Student: The target is a DUF1398 family protein from Enterobacteriaceae: MEFNEMIHGLFQQVRSKSNFFRFLTDLKHNNVSYYIYFVATGNVKIVTKADTYISMKSHRGLIKINAHASSGLAQIAAKRHFTGITEFDQYCQELARAGVFKWVVDIEDETRHYWSKDNTLLHTENFIKPT

The starting nanobody, numbered sequentially, is: EVQLLESGGGLVQPGGSLRLSCAASGRTSSIKAVGWFRQAPGKGREFVATIILIFNLAYYGDSVKGRFTISRDNSKNTAYLQMNSLRAEDTAVYYCAAIVKLNVEIDDPEDYDYWGQGTQVTVSS

Structure prediction before any mutation:
């Protein structure tokens, strides 16, 4: 798995589905609890069940997070991206306008959770799209 | 103890390719990540790429994304850096490095525990 594949969610666009599931299996085997993408910076943190971590810095330009969080705008931004309407850069801009500070991938539950700066849960999505 | 031995450096024309190798020996089972840094004359060490072995995850510096590919061969305890579309600004000494701990920032050279001797890459017309 390459970092950009992990972050850009290529599985959810059905481009690298098998690679993403193998990656999740590898993370489970290494006791990973979750990983975080910080929308303002593009930084990523992978956290284990023992609260140890590996961090990866982005040198992407900063994006200002809107002080007003909107669950509706967060949901729209995620839906637009994972149905192929927006590329990753536009996805990040739309999330920032929605007040999304970070999104967290839970490895056990195979879900993504979108959080405001004050830790309000704005949107949750599953990796598998049977519905 | 981990020892790292780089090979594959040399002189190449702009647009050309090279493949660097990093052979690990000693306590190789303790290695959690293997990466490459480079240092041009008069500059600090720049992060190039790392493969996080425990997650099978490759991570790249912005200046090399899309041109360089990091990979490994577990049977030989060897990591590779395939460098394509080389440019003059890629000229540097390339160092292999390894992490044997957690709670690290993967692009920070201070978090790498073991280092190779370096191999020169020169991109010149």
């Amino acid at each position: 798995m390459e970092f950009n594949e992990m972050i850009h969610g290529l599985f959810q666009q059905v481009r690298s589905k098998s690679n993403f599931f193998r990656f999740l299996t590898d993370l489970k085997h290494n006791n990973v609890s979750y990983y975080i993408y910080f929308v303002a910076t593009g930084n990523v943190k992978i956290v284990t069940k023992a609260d140890t971590y590996i961090s990866m810095k982005s040198h992407r330009g900063l994006i200002k997070i809107n002080a007003h969080a909107s669950s509706g705008l967060a949901q729209i931004a995620a839906k637009r991206h994972f149905t192929g309407i927006t590329e990753f850069d536009q996805y990040c801009q739309e999330l920032a306008r929605a007040g999304v500070f970070k999104w967290v991938v839970d490895i056990e539950d195979e879900t993504r959770h979108y959080w405001s700066k004050d830790n309000t849960l704005l949107h949750t999505e599953n990796f598998i799209k049977p519905t | 103890e981990v020892q790292l031995l780089e090979s594959g450096g040399g002189l190449v024309q702009p647009g050309g390719s090279l493949r660097l190798s990093c052979a690990a020996s000693g306590r190789t089972s303790s290695i959690k990540a293997v990466g490459w840094f480079r240092q041009a004359p008069g500059k600090g060490r720049e992060f190039v790429a790392t493969i996080i072995l425990i997650f099978n995850l490759a991570y790249y510096g912005d200046s090399v994304k899309g041109r360089f590919t990091i990979s490994r061969d577990n049977s030989k305890n060897t990591a590779y850096l395939q460098m394509n579309s080389l440019r003059a600004e890629d000229t540097a000494v390339y160092y292999c490095a390894a992490i044997v701990k957690l709670n690290v920032e993967i692009d920070d050279p201070e978090d790498y525990d073991y280092w190779g001797q370096g191999t020169q890459v020169t991109v010149s017309s």

All structures and binding effects here are computed predictions, not measurements.

What does V to Y at position 104, in the binder's CDR3, do?

Tutor: It is predicted to bind far worse. V104 rests against the target's I54 and forms a backbone hydrogen bond with its S55. With tyrosine, no reliable complex emerges, perhaps because the ring cannot fit where the two backbones meet.

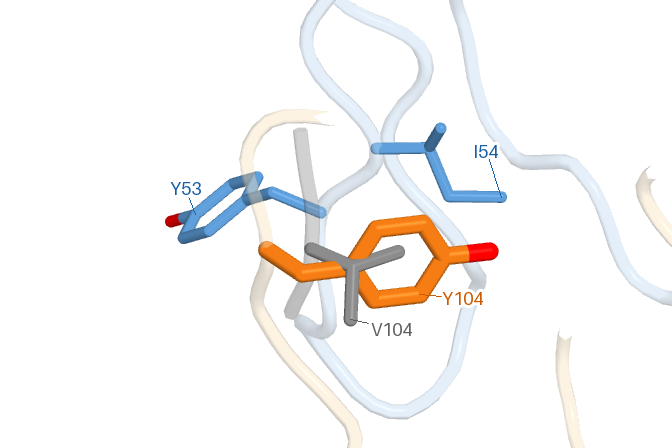
V to Y at position 104 near target Y53 and I54, with the old side chain gray, the new one orange and target residues blue. Only one of the repeated predictions is pictured each time, with dashes for its possible hydrogen bonds; the text goes by what most predictions agree on, which may be fewer bonds.

Student: And N to D at position 56, in CDR2?

Tutor: That mutation is probably unfavorable, as computed. The backbone hydrogen bond from N56 to the target's M1 gives way to a glancing contact.

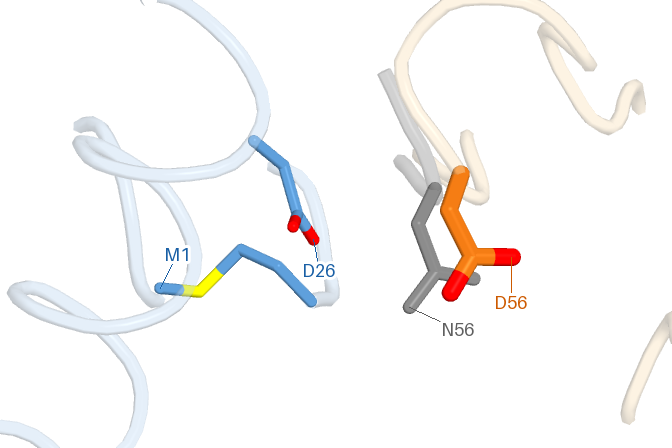
N to D at position 56, with target M1 and D26.

Student: What about L to D at position 102, in CDR3?

Tutor: Predicted binding is essentially unchanged. Leucine lies against the target's T52 and I54, while aspartate keeps only T52, so leucine may be contributing little. The starting design remains the running best.

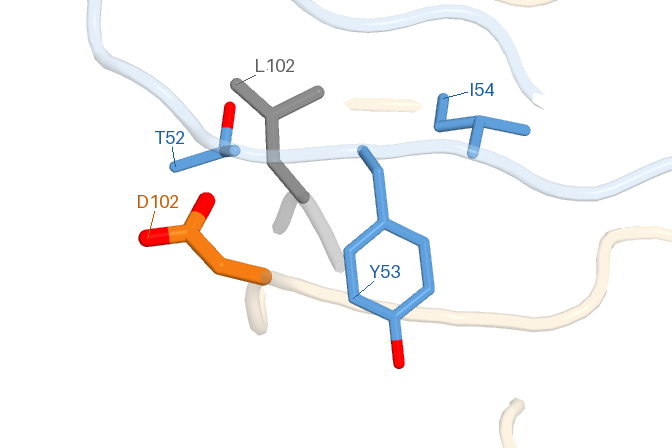
L to D at position 102, with target T52, Y53 and I54.

Student: How does A to W at position 58, in CDR2, fare?

Tutor: The variant is predicted to bind worse. Tryptophan leans on the target's F3 and N4, but gives up alanine's backbone hydrogen bonds to M1 and F3. Binder I52 gains target M56, while binder L57 and E105 lose their packing on M1 and K57. The bulk seems to displace the loop.

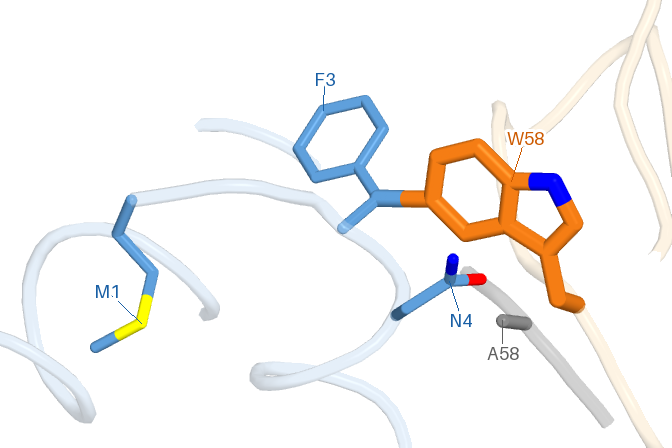
A to W at position 58, with target M1, F3 and N4.

Student: And N to Y at position 56?

Tutor: This is computed to be strongly unfavorable. Like aspartate, tyrosine only grazes the target's M1 and loses the backbone bond. That shared loss doesn't explain why tyrosine costs so much more.

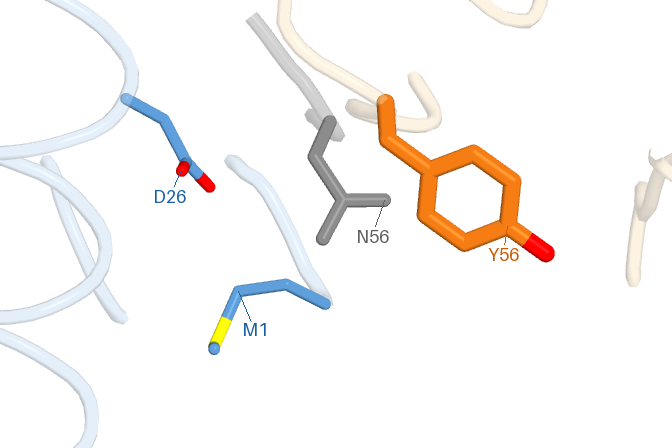
N to Y at position 56, with target M1 and D26.

Student: What happens with F to K at position 55, in CDR2?

Tutor: The variant is predicted to bind much worse, with no dependable pose. F55 nestles among the target's L27, N30, V32, I46 and I54, a mostly hydrophobic pocket where burying a charge would likely be costly.

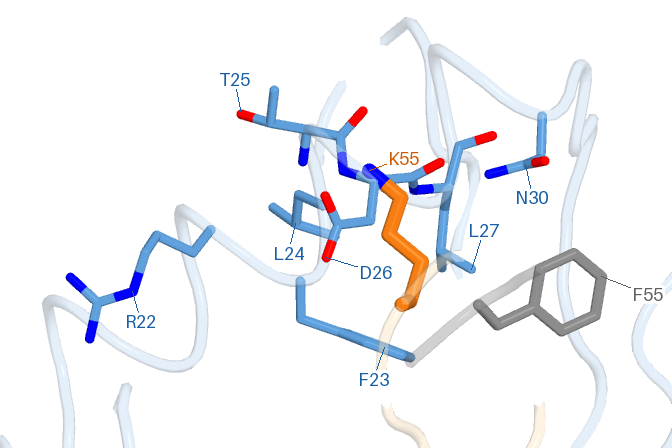
F to K at position 55, laid onto the earlier design's pose, with target F23, D26, L27, N30 and neighbors.

Student: And F to N at position 55?

Tutor: It too is computed to be very unfavorable, leaving the pose uncertain. Asparagine is neutral, so charge cannot be the whole story. The pocket appears to need a large nonpolar surface.

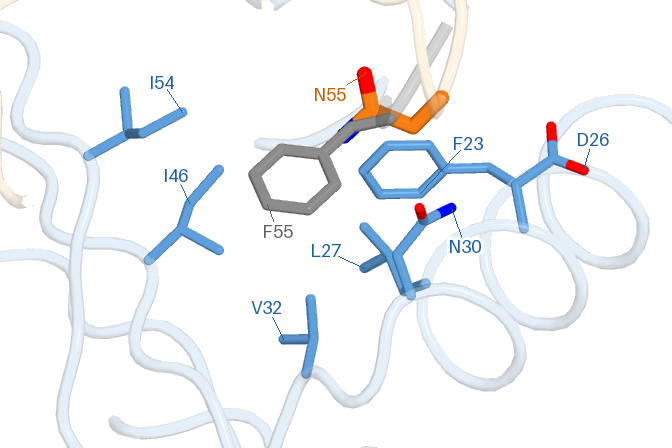
F to N at position 55, laid onto the earlier design's pose, with target L27, N30, V32, I46 and I54.

Student: What about combining F to W at position 55, A to N at position 58 and D to Q at position 113?

Tutor: Together they are predicted to bind better, and this variant becomes the running best. W55 retains phenylalanine's pocket contacts, reaches the target's T48 and hydrogen bonds to the backbone of its N30, something the indole NH makes possible. N58 preserves the backbone bonds to target M1 and F3. Position 113, in CDR3, has no lasting target contact either way. Tryptophan is a plausible contributor, but no variant separates the three.

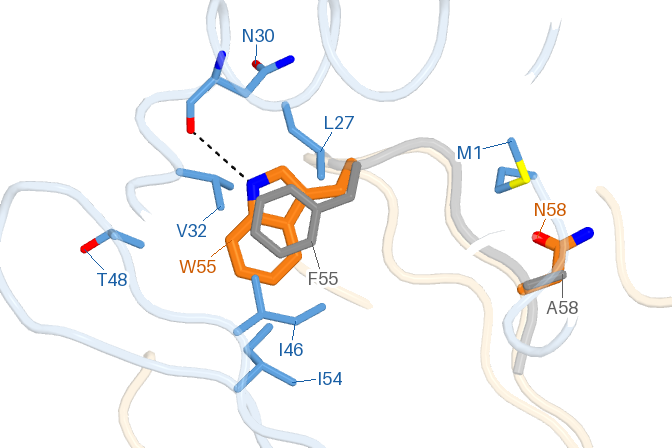
F to W at position 55 and A to N at position 58, with target M1, L27, N30, V32, I46, T48 and I54.

Student: How about L to I at position 102?

Tutor: Against the new running best, it is predicted to bind far worse. Isoleucine keeps the target's T52 and loses I54. Aspartate did the same without a penalty, albeit in the starting design, so the contacts don't explain this drop.

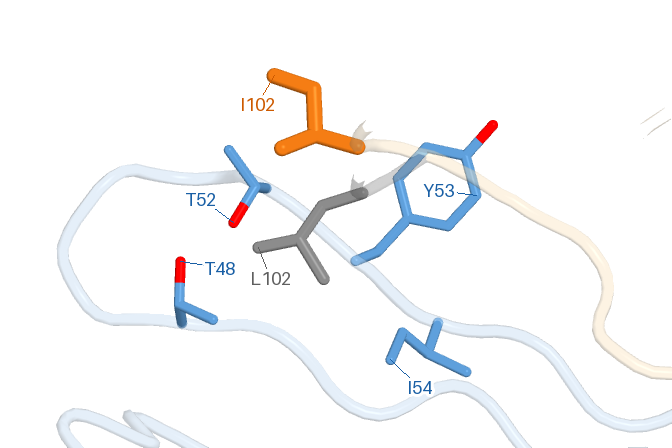
L to I at position 102, with target T48, T52, Y53 and I54.

Student: And I to H at position 54, N to I at position 56 and V to R at position 104, together?

Tutor: The combination is computed to be highly unfavorable, and no trustworthy pose remains. Beforehand, the binder's I54, in CDR2, only brushes target N30, and N56 bonds to the backbone of target M1. V104 touches the target's I54 and pairs with the backbone of Y53 and S55. Blame can't be assigned, though single mutations at 56 and 104 also fared poorly.

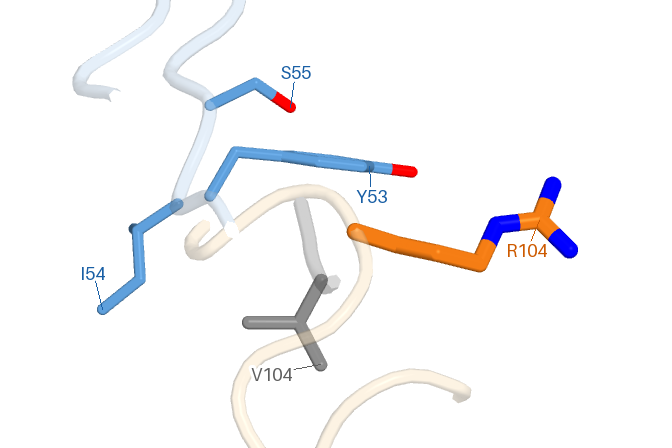
V to R at position 104, laid onto the earlier design's pose, with target Y53, I54 and S55.

Student: What does L to E at position 57, in CDR2, do?

Tutor: Predicted binding is far worse, without a convincing complex. L57 sits against the target's M1, M6 and F23, and those greasy side chains would presumably make poor partners for a carboxylate.

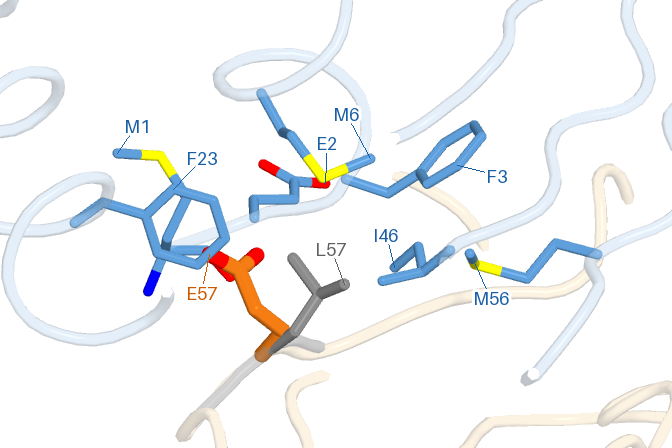
L to E at position 57, laid onto the earlier design's pose, with target M1, F3, M6, F23 and neighbors.

Student: And D to N at position 107, in CDR3?

Tutor: This one is computed to be favorable and is carried forward. Both residues touch the target's K57, but asparagine adds a hydrogen bond to its backbone. An amide can donate such a bond where a charged aspartate cannot, which may explain the gain even though binder I106 loses contact with target I54.

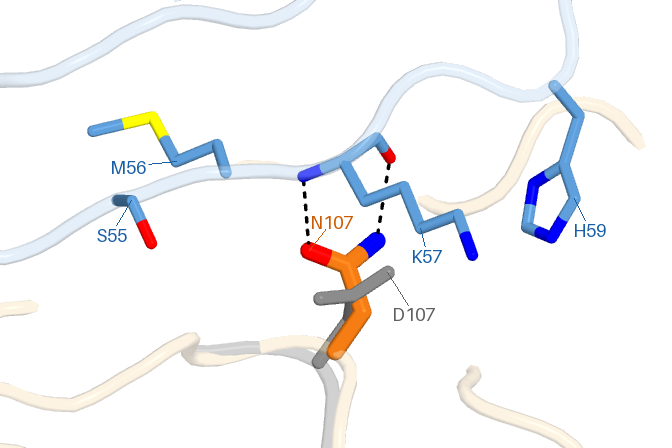
D to N at position 107, with target S55, M56, K57 and H59.

Student: What about I to Y at position 106, next door?

Tutor: It is predicted to bind much worse, and its placement becomes unreliable. I106 makes a backbone bond with the target's S55 and rests on M56. A long aromatic side chain may crowd that pairing.

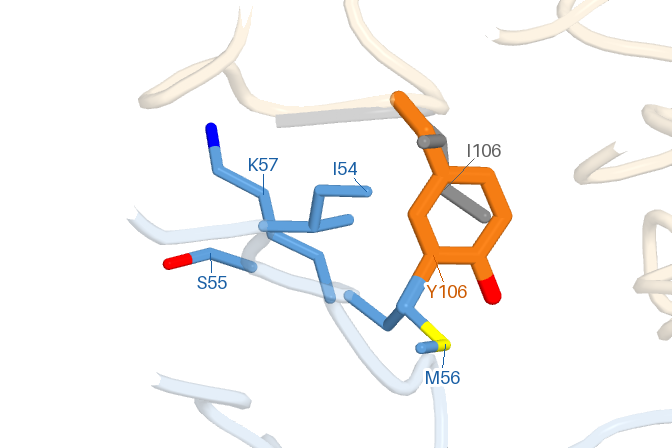
I to Y at position 106, with target I54, S55, M56 and K57.

Student: And E to Y at position 105?

Tutor: The mutation is computed to be strongly unfavorable, with no settled pose. E105, in CDR3, lies against the target's K57 and formed a salt bridge with it in the starting design. Losing the negative charge near that lysine may matter, as may the added bulk.

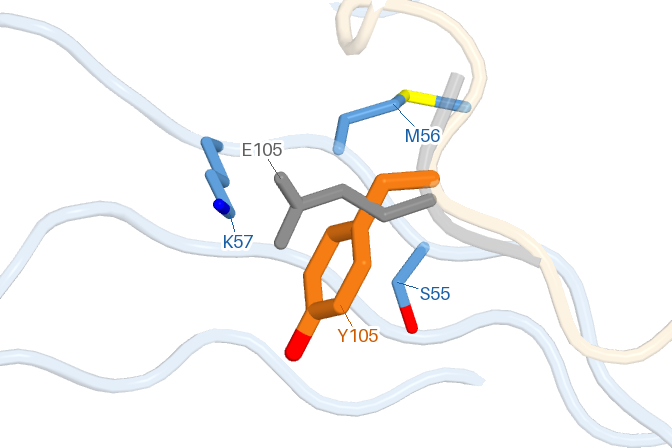
E to Y at position 105, with target S55, M56 and K57.

Student: How does L to F at position 102 turn out?

Tutor: This variant is predicted to bind better and takes over as the running best. Phenylalanine keeps the target's T52 and I54 and extends to T48. Its broad ring probably covers this strand surface more fully, although binder N56 loses its backbone bond to target M1.

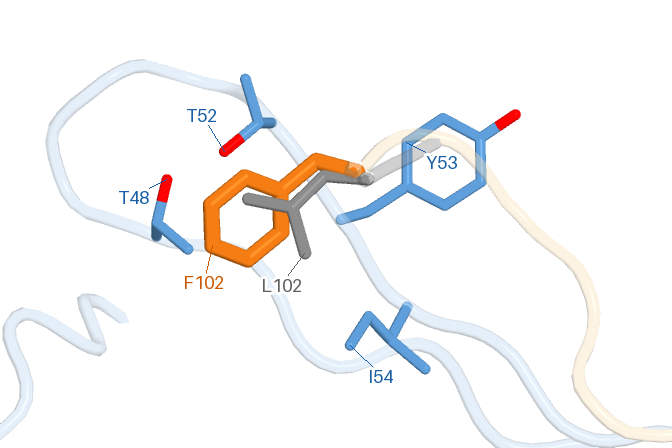
L to F at position 102, with target T48, T52, Y53 and I54.

Student: And N to D at position 58?

Tutor: The computed effect is about neutral, so N58 stays. Aspartate keeps the backbone pairing with the target's M1 and F3 and adds hydrogen bonds to the backbone of M1 and E2, while binder N56 regains its bond to M1. Extra hydrogen bonds need not bring a net gain.

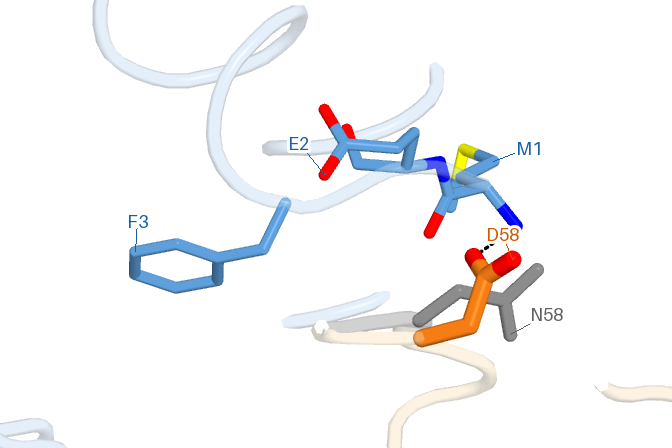
N to D at position 58, with target M1, E2 and F3.

Student: Which design is best overall?

Tutor: The one carrying W55, N58, F102, N107 and Q113, which is predicted to bind far better than the start, in a confident pose: EVQLLESGGGLVQPGGSLRLSCAASGRTSSIKAVGWFRQAPGKGREFVATIILIWNLNYYGDSVKGRFTISRDNSKNTAYLQMNSLRAEDTAVYYCAAIVKFNVEINDPEDYQYWGQGTQVTVSS

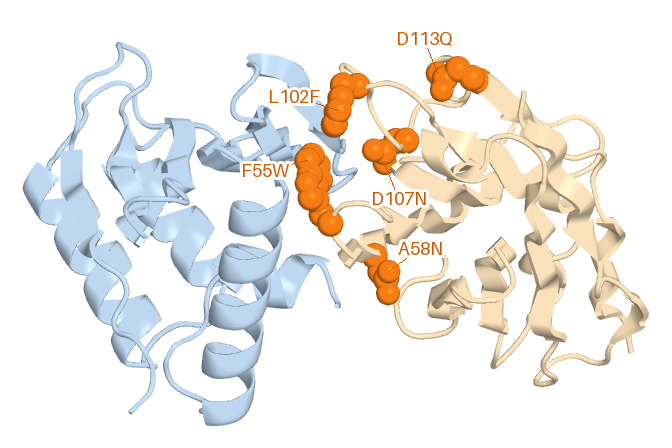
The final complex, with the target pale blue, the binder pale orange and the side chains that differ from the start as orange spheres.

Student: So what does this target want from a binder?

Tutor: In CDR2, the predictions favor a large aromatic at 55 for the pocket around target L27, V32 and I46, and hydrophobic leucine at 57 against target F23. They favor keeping asparagine at 56, and a compact residue at 58 that preserves backbone pairing with target M1 and F3.

In CDR3, they favor phenylalanine at 102, and N103, V104 and I106 running along the target's strand from Y53 to M56, held by backbone hydrogen bonds. Beside target K57, they prefer glutamate at 105 and asparagine at 107.

They argue against lysine or asparagine at 55, glutamate at 57, tryptophan at 58, isoleucine at 102, and tyrosine at 56 or anywhere from 104 to 106. Aromatic rings seem to help where there is nonpolar surface to cover, and to hurt where the backbones must come close.